Substitutions in a minibinder against a Saprospiraceae hydrolase

The target was an AB hydrolase-1 domain-containing protein from a Saprospiraceae bacterium.

Target sequence: MILKYMGIHGPKVPDVVKGAVAVSVPCDLASSSLALDQWYNYMYTRRFRKSLRKKFEHKSVQFPGLIDMEQYDEVKTWEEFDNTFTTKVTGFKNAGEYYQQGSANNFIAGNSRPTLIINALNDPFLQEKSYPIDLCKDLPHVYLEMPKYGGHVGFWFPWFEQSYIEKRSIDFLQHMA

Starting binder: HSEIVKRDGFYYRVIPFESKGKKYRAYFLQPPDPDDPDQSLPQMLFVDLHGYFVFAEPEEEEN

Structure prediction before any mutation:
């Protein structure tokens, strides 16, 4: 969502954002949704579904009648989940609209601030479309780094890896003119 | 040094830095707390599935 924010909000909101760094970003949500459905991601899907159940249970109390938790175990794929639950909390019509509106590839061309994307090549959630080499090559403000290792950020112990991400992020932001 | 702030339903760790003589603040998105009922819906879904992000703003003397 940060890359969409940079692409659409800069012109209409007081532009105090001078730059951004995004890490492990599904630049194409549809392909990441399919990747998460694969057998080699079943442990991550299980973990996500457990965490999201708790989050949606909290929101169902906060917004009565918006979320039907009886359907939670009936959805099988991530597209089904997004059609049934994600749309209820985001307001999108269906999963297709959510994927279009949440995919950074549709918005980074409008970015006018220095932005660094760091997507590791071994991230099991990212497919070829989440490495927009050709798109970023022609953009003067968007930089793409693709380290061989790193996995999907947010699943490793945050103090050590977060320190490296903080150092790289500050270095990039300081280098921007 | 660094501090945690809540802004528009998101929690950020704030790190000040300088670039070419100008002062900036870097906002590092923090993991959501599933037990916080006041978290925004975007943060509830965003960090688990959409990765980590940082943004920088100039430091302003508006206090």
């Amino acid at each position: 969502m940060i890359l969409k924010y940079m692409g659409i909000h800069g012109p209409k909101v007081p532009d105090v954002v001078k730059g951004a760094v995004a890490v492990s970003v599904p630049c194409d949500l549809a392909s990441s949704s399919l990747a998460l459905d694969q057998w080699y991601n079943y442990m991550y899907t299980r973990r996500f579904r457990k965490s999201l159940r708790k989050k949606f249970e909290h929101k169902s109390v906060q917004f009565p009648g918006l979320i039907d938790m009886e359907q939670y175990d009936e959805v099988k794929t991530w597209e089904e989940f997004d059609n049934t639950f994600t749309t209820k909390v985001t307001g999108f019509k269906n999963a297709g609209e959510y994927y279009q509106q949440g995919s950074a590839n549709n918005f980074i061309a409008g970015n006018s601030r220095p932005t660094l994307i760091i997507n590791a090549l071994n991230d099991p959630f990212l497919q070829e479309k989440s490495y927009p080499i050709d798109l970023c090559k022609d953009l003067p403000h968007v930089y793409l780094e693709m380290p061989k290792y790193g996995g999907h950020v947010g699943f490793w112990f945050p103090w050590f890896e977060q320190s490296y991400i903080e150092k790289r992020s500050i270095d990039f932001l300081q280098h921007m003119a | 040094h660094s501090e945690i702030v809540k802004r528009d339903g998101f929690y950020y760790r704030v790190i000040p830095f300088e670039s070419k003589g100008k002062k900036y603040r870097a906002y590092f998105l923090q993991p959501p707390d599933p037990d916080d009922p006041d978290q925004s819906l975007p943060q509830m879904l965003f960090v688990d599935l959409h990765g980590y992000f940082v943004f920088a703003e100039p430091e302003e003397e508006e206090n």

All structures and effects on binding described here were computed, and none was tested by experiment.

The first round changed leucine 49 to arginine in the binder's helix, where the leucine had rested against target Phe48. In terms of predicted binding, this was an improvement, and it became the working design. Arg49 formed a salt bridge with target Asp82, hydrogen-bonded to Ser33 and lay against Trp78. A long, positively charged side chain probably suited this mix of acidic, polar and aromatic neighbors.

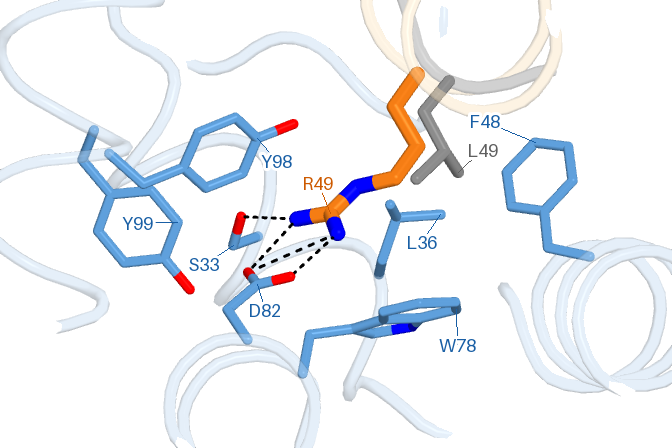
Binder leucine 49 to arginine near target Ser33, Trp78 and Asp82, with the old side chain gray, the new one orange and target residues blue. In every panel, a dashed line is a polar contact in that particular model; the text goes by what most predictions agree on, which may be fewer bonds.

Next came phenylalanine 55 to leucine, in the binder's fourth strand, where the ring had only grazed target Gly19 and Ala20. The result was likely on par with the working design and was not kept. Leu55 met target Ile2 and Val17, suggesting that either hydrophobic residue could serve.

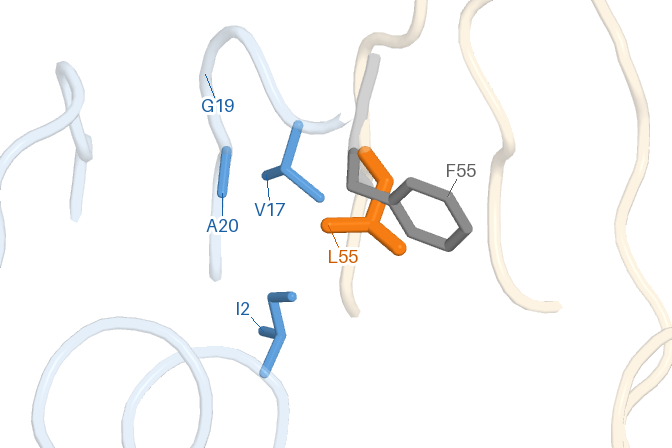
Binder phenylalanine 55 to leucine, with target Ile2, Val17, Gly19 and Ala20.

Round three changed aspartate 48 to phenylalanine in the helix. The aspartate had leaned on the target's own Phe48. The substitution strengthened modeled binding and was carried forward. The new ring sat among target Leu36, Phe48 and Trp78, a greasy pocket that presumably welcomed an aromatic group more than a charge that is costly to bury.

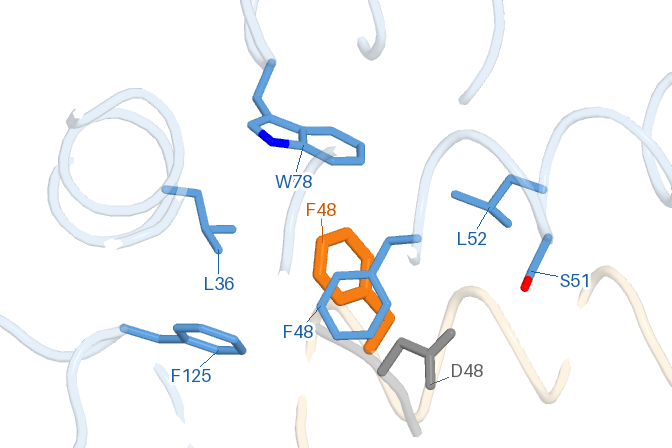
Binder aspartate 48 to phenylalanine, with target Leu36, Phe48 and Trp78.

Round four changed leucine 41 to glutamine, replacing a helix residue that touched target Lys55, Phe56, Lys59 and Val89. The binder was then expected to grip more tightly, and this became the working design. Gln41 itself only brushed target Ser51, but binder Met44 and Leu45 gained contact with target Phe48. The benefit may have come from how the helix settled as a whole.

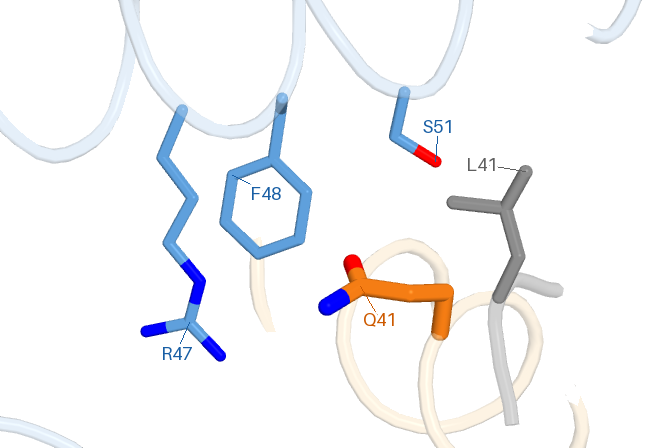
Binder leucine 41 to glutamine, with the old binder laid onto the new pose, near target Arg47, Phe48 and Ser51.

Round five changed phenylalanine 53 to leucine in the fourth strand, where the ring had contacted target Met6, Ala22 and Val25. This binder likely ranked below the working design and was dropped. Leu53 met target Ile2 instead, and the smaller side chain probably filled the original hydrophobic space less well.

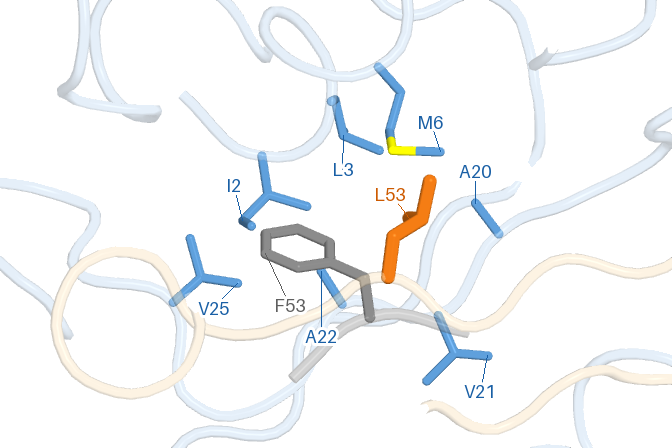
Binder phenylalanine 53 to leucine, with target Ile2, Met6, Ala22 and Val25.

Round six changed proline 58 to leucine at the end of that strand, beside target Val16 and Lys18. For predicted binding this was neither a gain nor a loss, so proline stayed. Leucine has the backbone NH that proline lacks, and it formed a backbone hydrogen bond with target Val16, perhaps offsetting the packing it gave up.

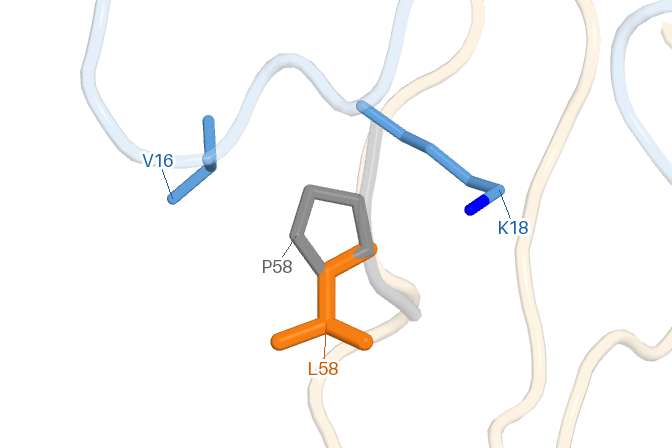
Binder proline 58 to leucine, with target Val16 and Lys18.

Round seven paired proline 42 to phenylalanine with phenylalanine 46 to tyrosine, both in the helix. Pro42 had no consistent contact with the target, while Phe46 touched target Met6. The pair gave a likely better binder, and both were adopted. Phe42 also found no lasting partner, and Tyr46 only skimmed target Met6 and Gly7. Elsewhere, binder Gln41 settled against target Phe48 and Ser51, and binder Phe28 reached target Ile165. The effect may have been indirect, and neither substitution could be credited alone.

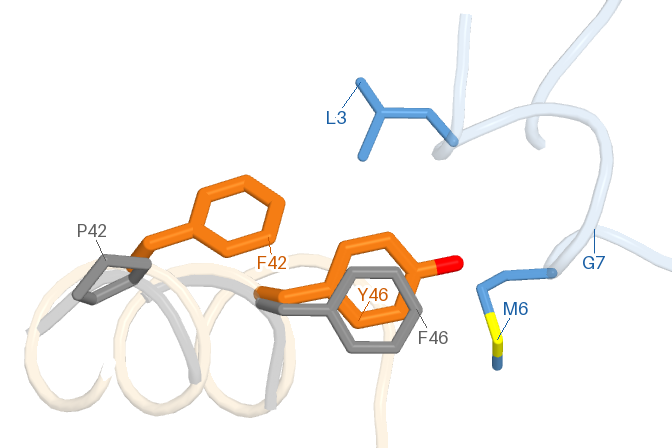
Binder proline 42 to phenylalanine and phenylalanine 46 to tyrosine, with target Leu3, Met6 and Gly7.

Round eight changed proline 58 to glutamate, again at the strand position against target Val16 and Lys18. This left computed binding essentially as it was, and was not retained. Glu58 made a backbone hydrogen bond with target Val16 and a salt bridge with Lys18, while some packing elsewhere slipped. Like the leucine, it suggested a tolerant position where extra bonds counted for little.

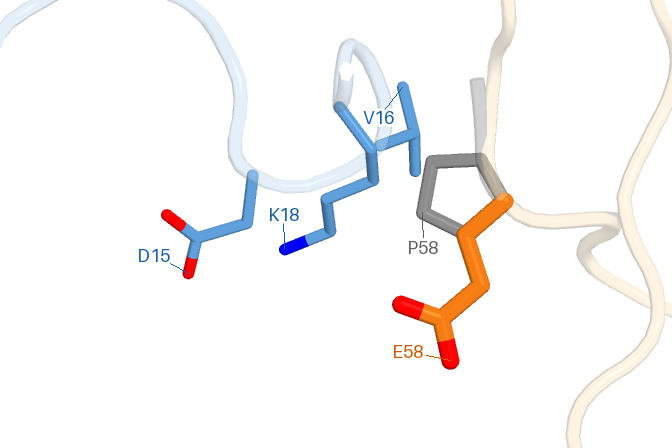
Binder proline 58 to glutamate, with target Asp15, Val16 and Lys18.

Round nine combined histidine 50 to asparagine with phenylalanine 53 to histidine. His50, in the helix, had touched target Leu29 and hydrogen-bonded to Tyr98, while Phe53 lay on target Met6. The binder was predicted to hold more loosely, and both were discarded. Asn50 only grazed target Val25 and Pro26, and His53 moved to target Ile2. Either lost set of contacts could have been responsible.

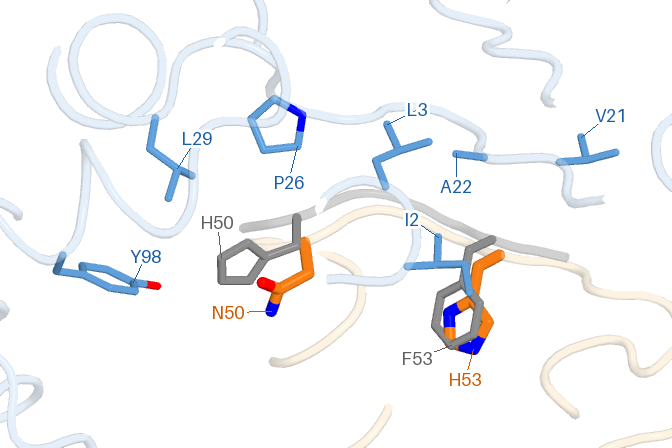
Binder histidine 50 to asparagine and phenylalanine 53 to histidine, with target Ile2, Pro26, Leu29 and Tyr98.

Round ten changed phenylalanine 53 to tryptophan, again replacing the ring on target Met6. This variant likely fell below the working design and was set aside. Trp53 made only slight contact with target Val21 and Ala22. Smaller, more polar and larger replacements had all lost Met6, suggesting that the site favored phenylalanine's particular shape.

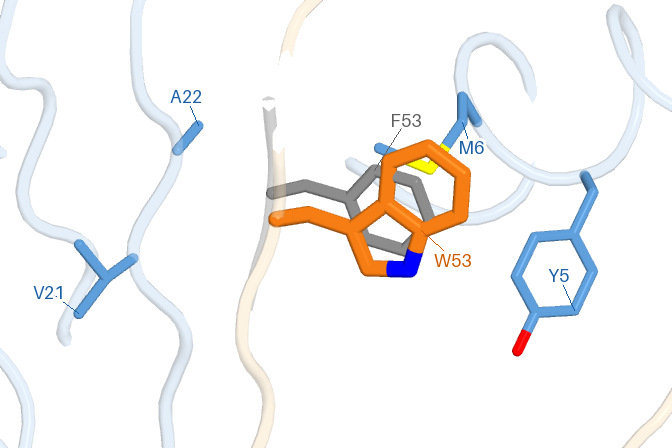
Binder phenylalanine 53 to tryptophan, with target Met6, Val21 and Ala22.

Round eleven changed methionine 44 to glutamine and leucine 45 to valine. Both helix residues had rested on target Phe48, and Leu45 also on target Leu52. In modeled binding this was a step backward, and neither was kept. Those contacts survived, and Gln44 added target Phe155 and a hydrogen bond to Arg47, but binder Gln41, Arg49 and His50 each lost packing. The helix may have seated less well, though the two effects could not be separated.

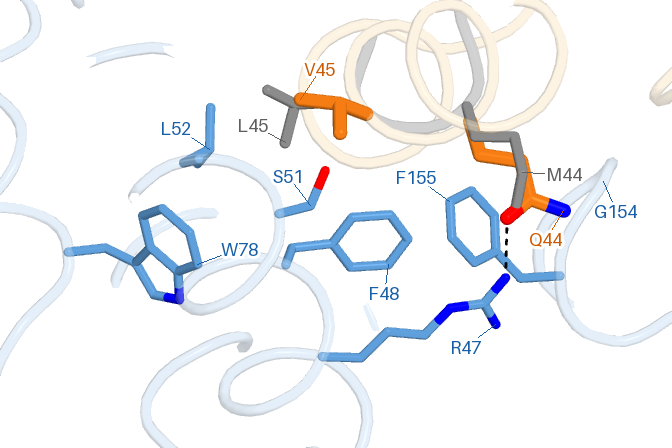
Binder methionine 44 to glutamine and leucine 45 to valine, with target Arg47, Phe48, Leu52 and Phe155.

Round twelve joined phenylalanine 42 to glutamate with histidine 50 to asparagine. Phe42 had no regular partner, whereas His50 engaged target Leu29 and Tyr98. The result was likely a far poorer binder and was dropped. Glu42 formed a salt bridge with target Lys55, but Asn50 merely skimmed target Ser24, Val25 and Pro26. Losing the histidine's contacts plausibly contributed, although the glutamate may have cost something too.

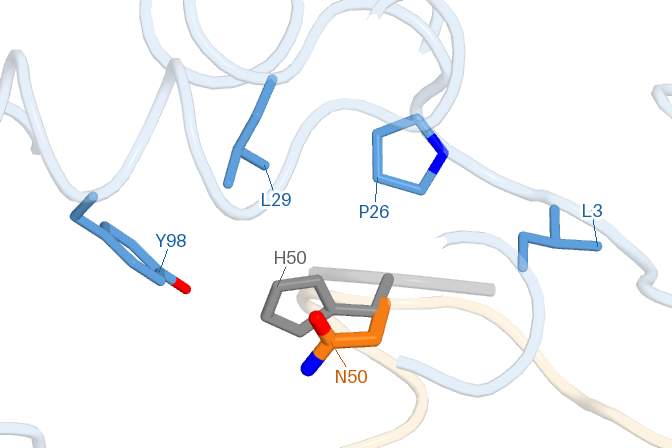
Binder histidine 50 to asparagine, with target Pro26, Leu29 and Tyr98.

Round thirteen combined glutamine 41 to leucine with histidine 50 to asparagine. Gln41 had touched target Phe48 and hydrogen-bonded to Ser51, and His50 had contacted target Leu29 and Tyr98. The pair weakened predicted binding and was not adopted. The pose shifted, Leu41 returned to target Lys55, Phe56, Lys59 and Val89, and binder Met44 and Leu45 left target Phe48. Asn50 kept a hydrogen bond to target Tyr98 without the histidine's packing. The shift resembled round four in reverse, but either substitution might have contributed.

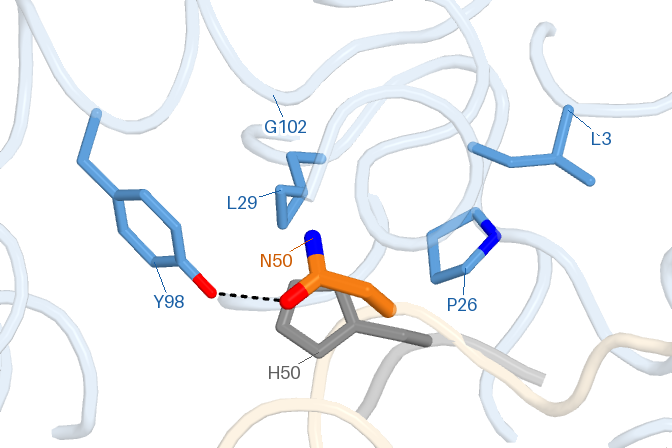
Binder histidine 50 to asparagine, with target Pro26, Leu29, Tyr98 and Gly102.

Round fourteen changed phenylalanine 48 to threonine. In the working design, this ring lay among target Leu36, Tyr44, Phe48, Trp78, Phe125 and Phe155. The binder's expected grip loosened, so phenylalanine stayed. Thr48 gained a backbone hydrogen bond to target His152 but no longer reached Tyr44 or Trp78. Like the original aspartate, it was probably too small and polar for the pocket.

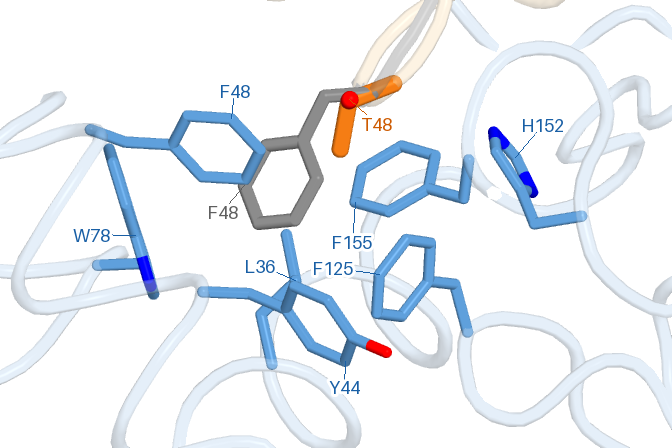
Binder phenylalanine 48 to threonine, with target Leu36, Tyr44, Phe48, Trp78, Phe125, His152 and Phe155.

Round fifteen changed glutamine 41 to threonine, at the position contacting target Phe48 and Ser51. The variant likely ranked beneath the working design and was discarded. Thr41 lay against target Lys55, Phe56 and Val89, much as leucine had. Polarity alone thus seemed insufficient, and glutamine's length may have let it reach Ser51 with the helix well seated.

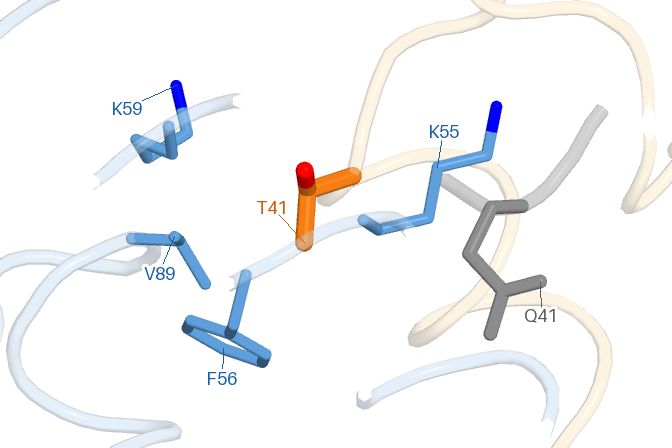
Binder glutamine 41 to threonine, with the old binder laid onto the new pose, near target Lys55, Phe56, Lys59 and Val89.

Round sixteen changed arginine 49 to tryptophan, replacing the residue that engaged target Ser33, Trp78 and Asp82. For computed binding this was a large step backward, and arginine was retained. Trp49 contacted target Leu29, Ser33, Leu36 and Trp78, but the salt bridge and hydrogen bond were gone. As with the starting leucine, hydrophobic packing apparently could not match those polar interactions.

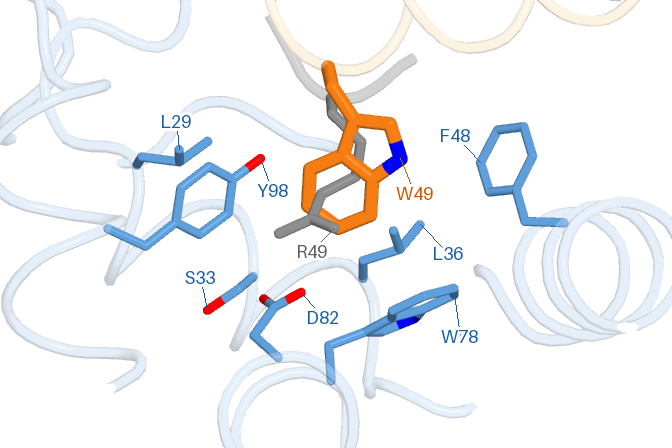
Binder arginine 49 to tryptophan, with target Leu29, Ser33, Leu36, Trp78 and Asp82.

Round seventeen changed serine 19 to arginine in the binder's second strand. The serine had touched target Gln174 and hydrogen-bonded to the backbone of Gln174 and Ala177. The result was likely level with the working design and was not kept. Arg19 preserved those bonds and added packing on target Ala177, which apparently mattered little.

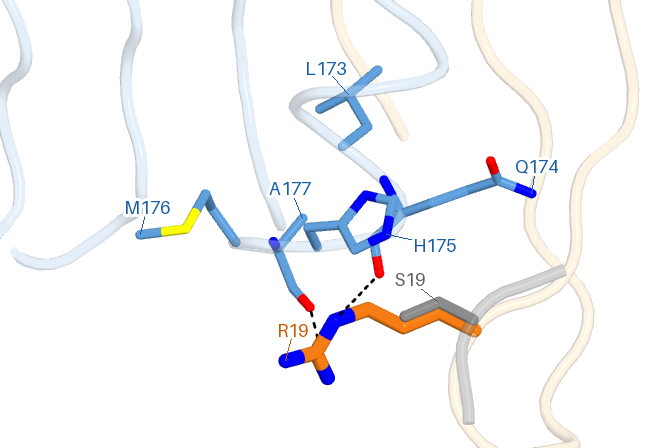
Binder serine 19 to arginine, with target Gln174 and Ala177.

The best design overall came from round seven and was predicted to bind far better than the starting binder, with a confidently modeled interface. It carried leucine 41 to glutamine, proline 42 to phenylalanine, phenylalanine 46 to tyrosine, aspartate 48 to phenylalanine and leucine 49 to arginine.

Final binder: HSEIVKRDGFYYRVIPFESKGKKYRAYFLQPPDPDDPDQSQFQMLYVFRHGYFVFAEPEEEEN

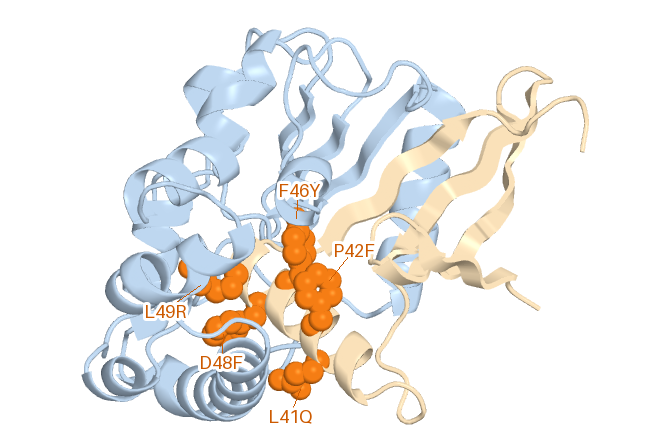
The final complex, with the target pale blue, the binder pale orange and the side chains that differ from the start as orange spheres.

Against this target, the predictions favored a binder helix with a large aromatic residue at 48 to fill the pocket around target Phe48 and Trp78, and arginine at 49 to pair with target Asp82 and Ser33. They favored glutamine at 41 beside target Ser51, with Met44 and Leu45 covering target Phe48. Histidine at 50, against target Leu29 and Tyr98, looked worth keeping, though it was never replaced alone. Phe42 and Tyr46 were supported only as a pair.

In the binder's sheet, the models favored phenylalanine at 53 against target Met6. Binder Tyr52, Val54 and Ala56 paired their backbone with the target strand from Lys18 to Val23, while binder Arg13, Ile15, Phe17 and Phe28 covered the target helix from Ile165 to Gln174. These contacts persisted, but their importance went untested. Binder positions 19, 55 and 58 tolerated the replacements tried. The predictions argued against small polar residues at 48, hydrophobic residues at 49, leucine or threonine at 41, and resizing the side chain at 53. They also cautioned against judging a substitution by one new bond, which often came with packing lost elsewhere.